The target is a DUF1330 domain-containing protein from an Acidimicrobiales bacterium, possibly just one domain of it. Its site spans strands and loops, mixing hydrophobic side chains with acidic and small polar ones.

Target sequence: MSTHVLVRYEIIDESAYQRYLELAGPTLAPHGGSLVAKGTETHHFEGGDSLSNFALLEFPNPDAAKAWYASDSYAEAKNARNGAGMMTLSIVES

Starting 65-residue minibinder: PSPETLAILEEMRLYLIKNPEDTPDNRELMEAVLDARKKLREGAPDAEFMAAFNAALAVYRRILQ

Predicted complex (target, then binder):
Amino acid sequence: MSTHVLVRYEIIDESAYQRYLELAGPTLAPHGGSLVAKGTETHHFEGGDSLSNFALLEFPNPDAAKAWYASDSYAEAKNARNGAGMMTLSIVES
Amino acid sequence: PSPETLAILEEMRLYLIKNPEDTPDNRELMEAVLDARKKLREGAPDAEFMAAFNAALAVYRRILQ
Repeated sequence: MSTHVLVRYEIIDESAYQRYLELAGPTLAPHGGSLVAKGTETHHFEGGDSLSNFALLEFPNPDAAKAWYASDSYAEAKNARNGAGMMTLSIVES
Repeated sequence: PSPETLAILEEMRLYLIKNPEDTPDNRELMEAVLDARKKLREGAPDAEFMAAFNAALAVYRRILQ
């Protein structure tokens, strides 16, 4: 059984976003997390919003995902992405 | 879109970069500017772009009051 975090985002400051990625990437593994998929919308069949990009993270359970998000190391990454764009992050389970 | 419109859109983008605080006002402007930029990037009809641009500009003017 695994837990996913769905990230939806759009970028306004590319260099700030690149720094966020450099800081955020290493924060996943200590919590059992990993990047499963990533992509950008290239065609709209129906609907849409201003967030063209997604990333799908995987964690062993919801508590691991919550601990990662609340961790000091992720907080540093989160600070670096202030003003870089918009991002939503949510736990999704089936 | 006109050069003036594109310059104002860039001004709003630069404002957001220089003012990264997570406030309701900055979040509202960010959302509006990102919508306008997406429409521009995807080649939306001029009217759709201008509506999104004017929505962003209205937020921007309110913030600068």

All structures and outcomes here were computed, so the verdicts reflect predicted interfaces rather than measured affinities.

In the starting model, binder Arg13, Leu16, Met30, Val33 and Leu34 surrounded target Ile12, while binder Met30, Glu31 and Leu34 covered target Met86. Binder Lys38 and Arg41 formed salt bridges with target Glu41 and Glu10, respectively.

## Mutant 1: Leu16Asp/Leu34Phe

Leu16Asp/Leu34Phe was compared with the starting design, and its predicted binding was judged far worse. Both leucines had rested on target Ile12, and the mutant could not be placed reliably. A charge against that hydrophobic residue or an oversized ring could have been responsible. The starting design remained the current lead.

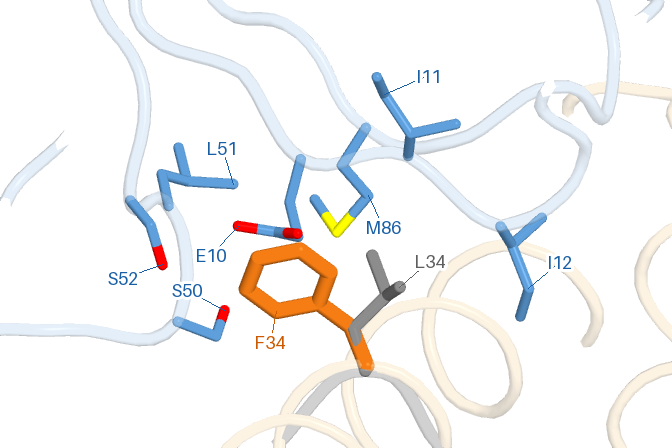
Leu34Phe overlaid on the earlier pose near target Glu10, Ile12 and Met86, with the old side chain gray, the new one orange and target residues blue. Only one of the repeated predictions is pictured each time, with dashes for its possible hydrogen bonds; the text follows the consensus of the predictions, so the two can differ.

## Mutant 2: Leu34Ile

The modelled affinity of Leu34Ile appeared far higher than the current lead's. This helix 2 position kept target Glu10 and Met86 but traded Ile12 for Ser50 and Gly85. Binder Asp35 and Lys38 also gained hydrogen bonds to target Ser50 and Ser52, respectively. Isoleucine is leucine's size but branches nearer the backbone, so its shape probably seated the helix better. This became the current lead.

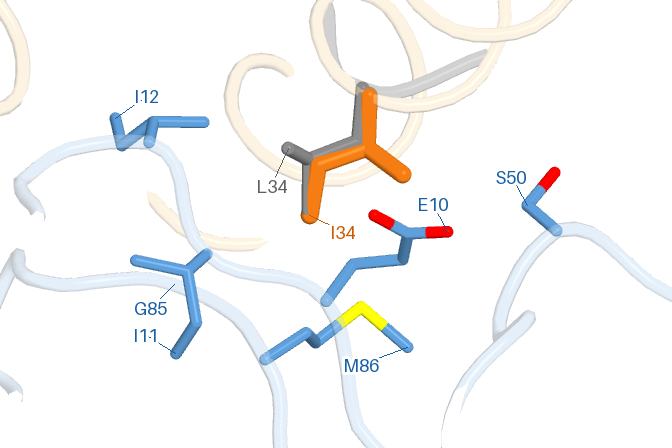
Leu34Ile with target Glu10, Ile12, Ser50, Gly85 and Met86.

## Mutant 3: Arg41Leu

Arg41Leu on the binder sent predicted binding down against the current lead. The salt bridge from helix 2 to target Glu10 disappeared, leucine found no lasting partner, and binder Ile34 lost target Ser50. Removing a positive charge beside an acidic residue was the likely cost.

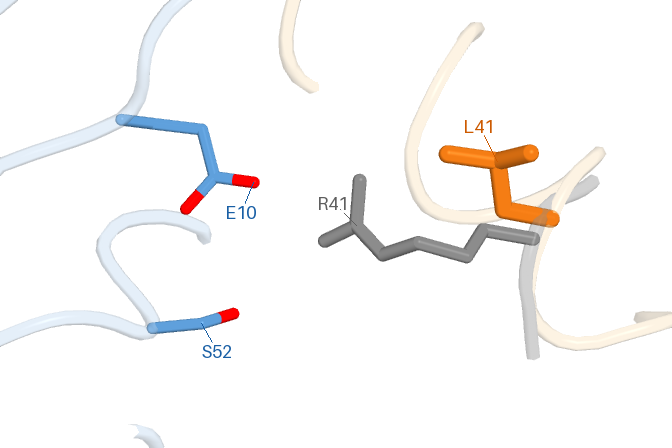
Arg41Leu with target Glu10 and Ser52.

## Mutant 4: Leu16Arg/Pro20Ala

With Leu16Arg/Pro20Ala introduced, computed affinity fell sharply. Arginine on helix 1 still lay against target Ile12, but brought a charge to a hydrophobic contact. In the binder's loop, proline had rested on target Asn82, whereas alanine only grazed Asn82 and Gly83. Binder Ile34 also shifted from target Ser50 to Ile12. Either substitution could have done the damage.

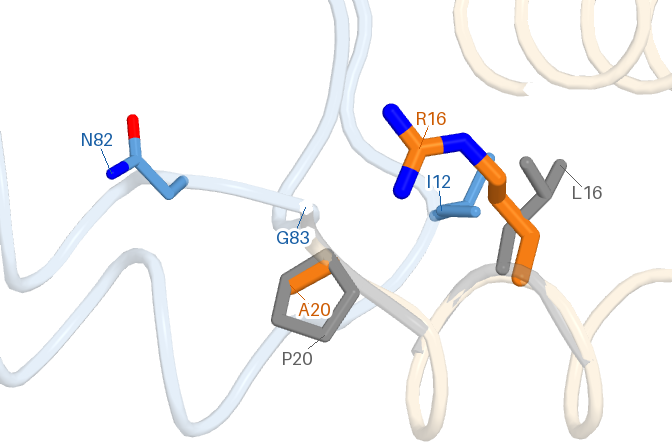
Leu16Arg/Pro20Ala with target Ile12, Asn82 and Gly83.

## Mutant 5: Glu31Val/Arg41Lys

Set against the current lead, Glu31Val/Arg41Lys was predicted to bind worse. Valine on helix 2 kept the contact with target Met86, but lysine did not hold the bridge to target Glu10, and binder Ile34 lost target Ser50. Lysine's shorter reach or valine's poorer fit in a helix may have mattered, but the pair did not separate them.

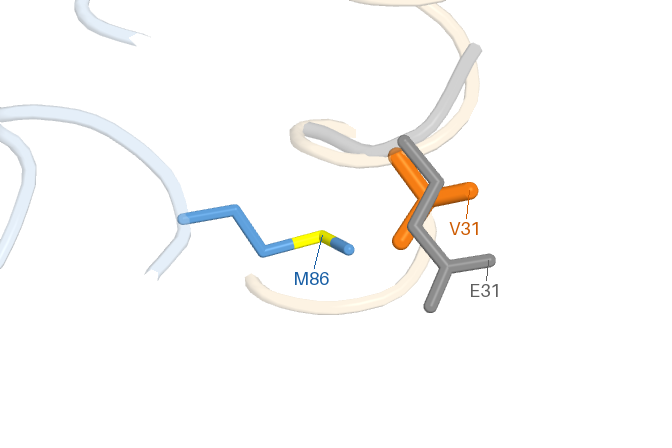
Glu31Val with target Met86.

## Mutant 6: Met30Leu

Met30Leu seemed, in the model, to have lower affinity than the current lead. Methionine had stretched from helix 2 across target Ile12, Gly83, Gly85 and Met86, and leucine kept all but Gly83. A long, flexible side chain probably follows this glycine-rich surface better than a shorter, forked one.

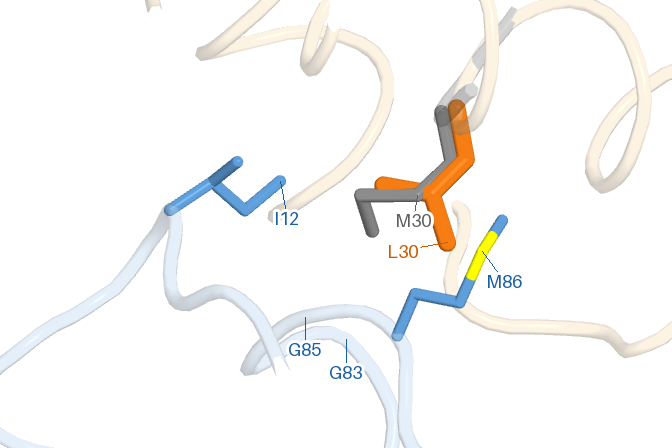
Met30Leu with target Ile12, Gly83, Gly85 and Met86.

## Mutant 7: Glu31Lys/Arg61Glu

Glu31Lys/Arg61Glu left predicted binding flat, and the current lead stayed. Lysine leaned on target Met86 as glutamate had, suggesting that this contact used the side chain's carbon stem rather than its charge. Binder position 61, on helix 3, had no lasting target contact in either form.

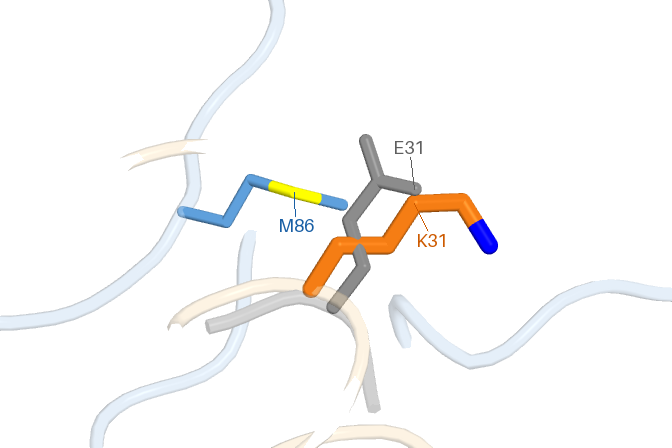
Glu31Lys with target Met86.

## Mutant 8: Ile34Thr

Once Ile34Thr was introduced, expected affinity fell steeply. Threonine retained target Glu10 and Met86 but lost Ser50 and Gly85. Binder Asp35 lost its hydrogen bond, binder Pro20 left target Asn82, and binder Glu42 came near the like-charged target Glu41. Threonine branches as isoleucine does, so the position apparently needed hydrophobic bulk as well as shape.

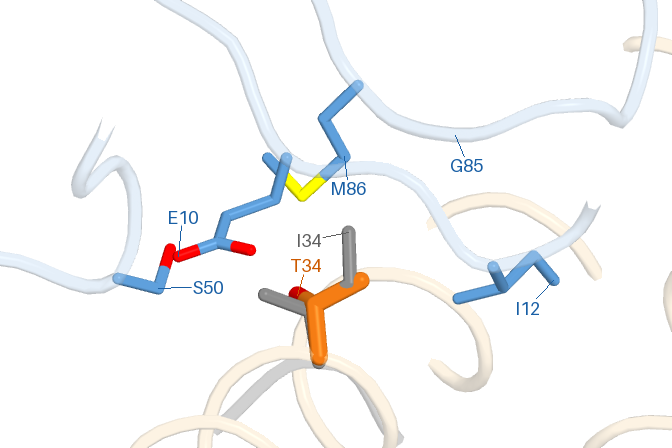
Ile34Thr with target Glu10, Ser50, Gly85 and Met86.

## Mutant 9: Tyr15Phe/Pro20Trp

Tyr15Phe/Pro20Trp was weighed against the current lead, and its modelled binding was better. Tryptophan extended the loop's contact from target Asn82 to Gly83 as well, and binder Ile17 picked up target Ile12. A broad ring can lie against the backbone that glycine leaves exposed. Binder position 15, on helix 1, had no stable target contact before or after, making tryptophan the likelier contributor, though it was not tested alone. Both substitutions were carried forward.

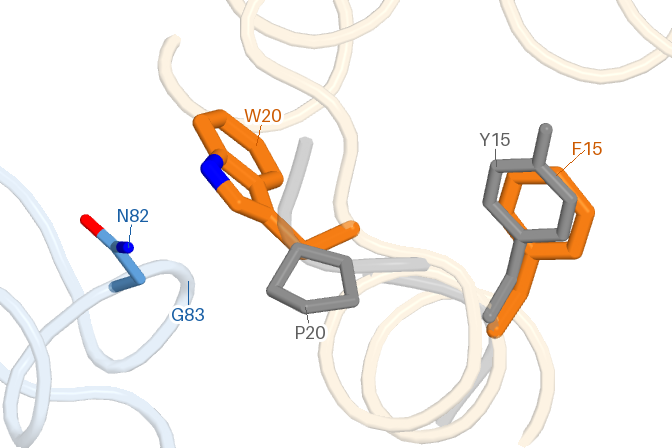
Tyr15Phe/Pro20Trp with target Asn82 and Gly83.

## Mutant 10: Glu42Asp/Ala55Val

The computed affinity of Glu42Asp/Ala55Val looked about the same as the current lead's. Glutamate on helix 2 had only brushed target His44 and Ser52, and aspartate brushed just His44. Position 55 on binder helix 3 never engaged the target steadily. Binder Trp20 gained a hydrogen bond to target Asn82 without evident benefit, and neither substitution was kept.

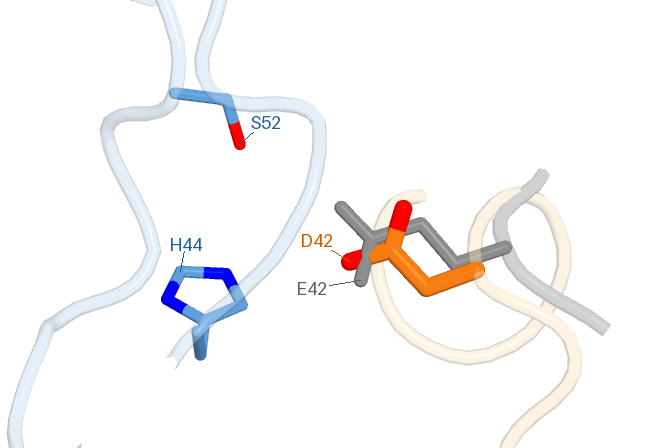
Glu42Asp with target His44 and Ser52.

## Mutant 11: Arg41Val

Arg41Val took predicted binding far below the current lead's. The bridge to target Glu10 was lost with nothing in its place. As with leucine, the missing positive charge probably hurt, and valine's low helix propensity may have added to it.

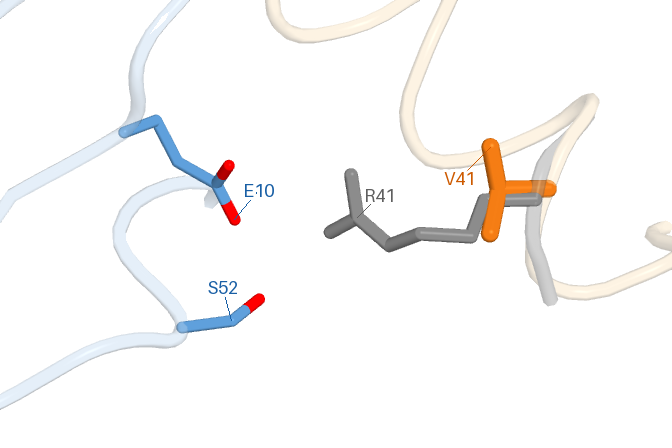
Arg41Val with target Glu10 and Ser52.

## Mutant 12: Trp20Pro/Ile34Tyr

With Trp20Pro/Ile34Tyr in place, modelled affinity dropped heavily. No dependable pose emerged, so new contacts could not be read. The reversion removed the ring that had covered target Asn82 and Gly83, but earlier designs had docked with proline there. That pointed suspicion at tyrosine crowding the space near target Glu10 and Met86.

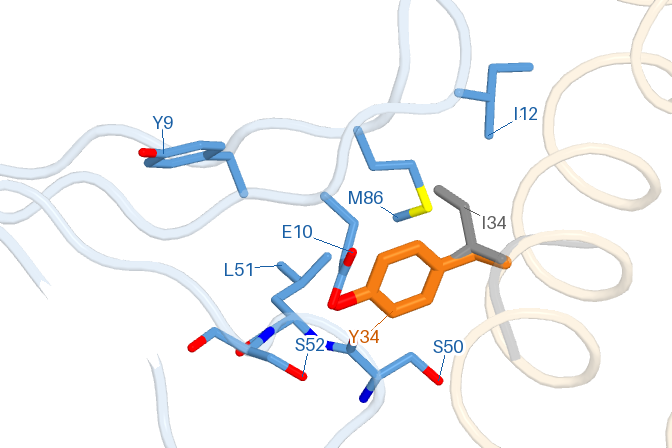
Ile34Tyr overlaid on the earlier pose near target Glu10, Ile12, Ser50 and Met86.

## Mutant 13: Glu21Gln/Glu31Gln

Compared with the current lead, Glu21Gln/Glu31Gln was judged about equivalent in predicted binding. Binder loop position 21 had no persistent partner either way, and Gln31 preserved the contact with target Met86. Neither negative charge seemed necessary, and the lead was unchanged.

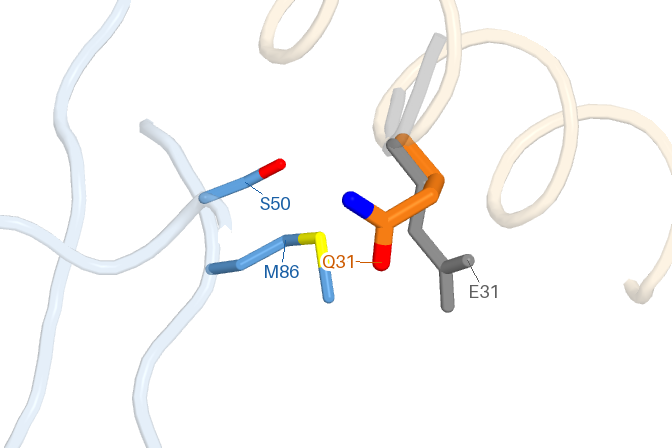
Glu31Gln with target Ser50 and Met86.

## Mutant 14: Glu31Asp/Arg37Met

The expected affinity of Glu31Asp/Arg37Met came out lower than the current lead's. Methionine on helix 2 settled against target Ile12, which arginine had only skimmed, but the shorter aspartate hardly reached target Met86. Binder Ile34 lost target Gly85, and binder Asp35 lost its hydrogen bond to target Ser50. The losses plausibly outweighed the gain, though neither substitution was isolated.

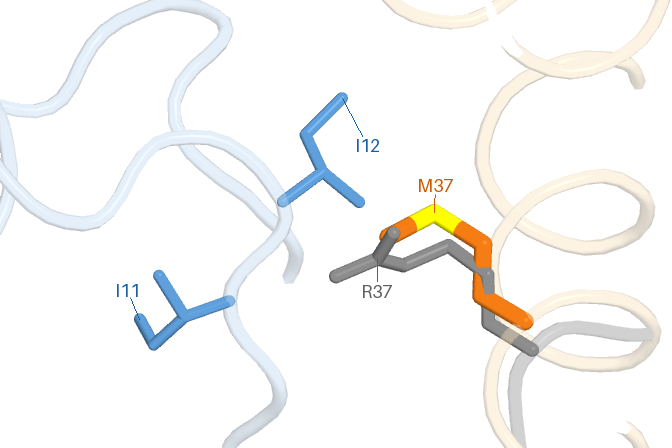
Arg37Met with target Ile11 and Ile12.

## Mutant 15: Glu31Gln

Glu31Gln alone left computed binding level with the current lead. Glutamine kept target Met86 and added a hydrogen bond to target Ser50. Such bonds compete with water, which may explain the lack of gain. It was not carried forward.

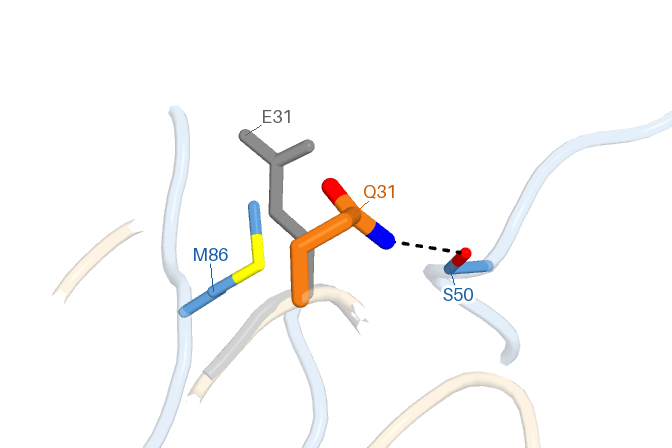
Glu31Gln beside target Ser50 and Met86.

## Mutant 16: Ile17Thr/Arg41Lys

With Ile17Thr/Arg41Lys introduced, predicted affinity held steady, and the current lead stayed. Threonine on helix 1 maintained contact with target Ile12 and Asp13. Lysine again missed target Glu10, binder Met30 lost target Met86, and binder Ile34 lost target Gly85, while binder Arg37 gained target Ile12. These contacts did not readily explain the tie. Perhaps a nearby positive charge, which leucine and valine lacked, sufficed without a fixed bridge.

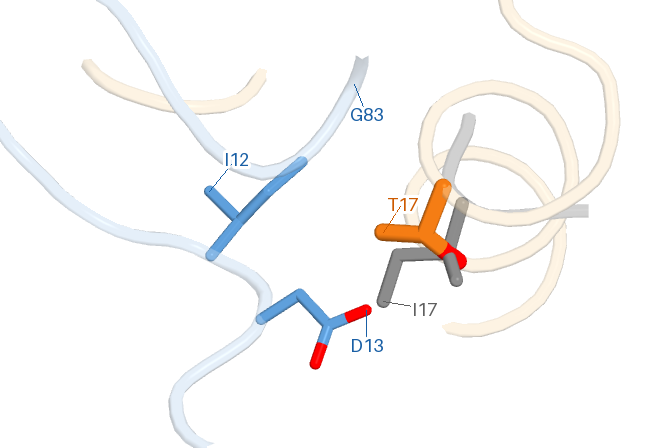
Ile17Thr with target Ile12, Asp13 and Gly83.

## Mutant 17: Ala7Arg

Ala7Arg was assessed against the current lead, and its modelled binding was about equivalent. Neither side chain at this helix 1 position held a target contact, and the substitution was not kept.

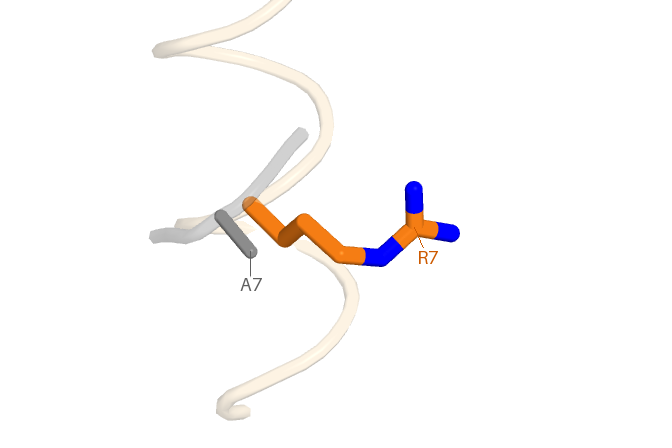
Ala7Arg, with no target residue near enough to draw.

## What the predictions favor

The best design was mutant 9, carrying Tyr15Phe/Pro20Trp/Leu34Ile relative to the start. It was predicted to bind far better than the starting design, with a confidently modelled interface.

Final sequence: PSPETLAILEEMRLFLIKNWEDTPDNRELMEAVIDARKKLREGAPDAEFMAAFNAALAVYRRILQ

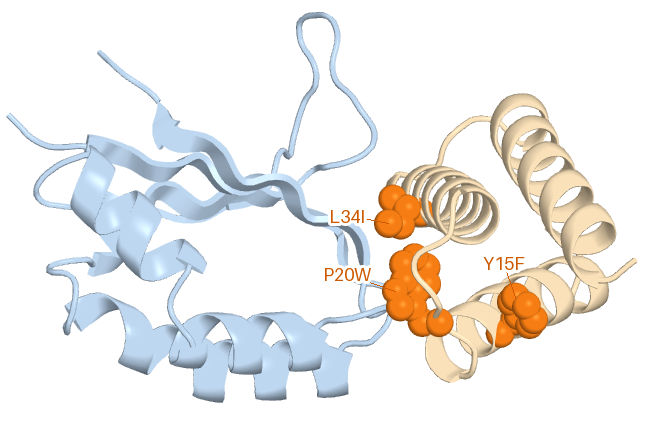
The final complex, with the target pale blue, the binder pale orange and side chains that differ from the start as orange spheres.

The predictions favored a hydrophobic center over target Ile12, Gly85 and Met86, built from binder Leu16, a flexible Met30 and especially Ile34. Tryptophan at binder position 20, introduced together with Phe15, extended the coverage over target Asn82 and Gly83. Binder position 31 accepted glutamate, glutamine or lysine, all long enough to lie against target Met86.

Around that center, the models preferred a positive residue at binder position 41 facing target Glu10, with only arginine forming the bridge. Binder Arg13 hydrogen-bonded to the backbone of target Ile12, binder Asp35 to target Ser50, and binder Lys38 engaged target Glu41, Asp49, Ser50 and Ser52, though none of these three was varied.

On the binder, the predictions argued against leucine at 30, threonine at 34 and leucine or valine at 41. Less certainly, because they came in pairs, the substitutions to avoid also included charges at 16, alanine at 20, short side chains at 31 and aromatic rings at 34.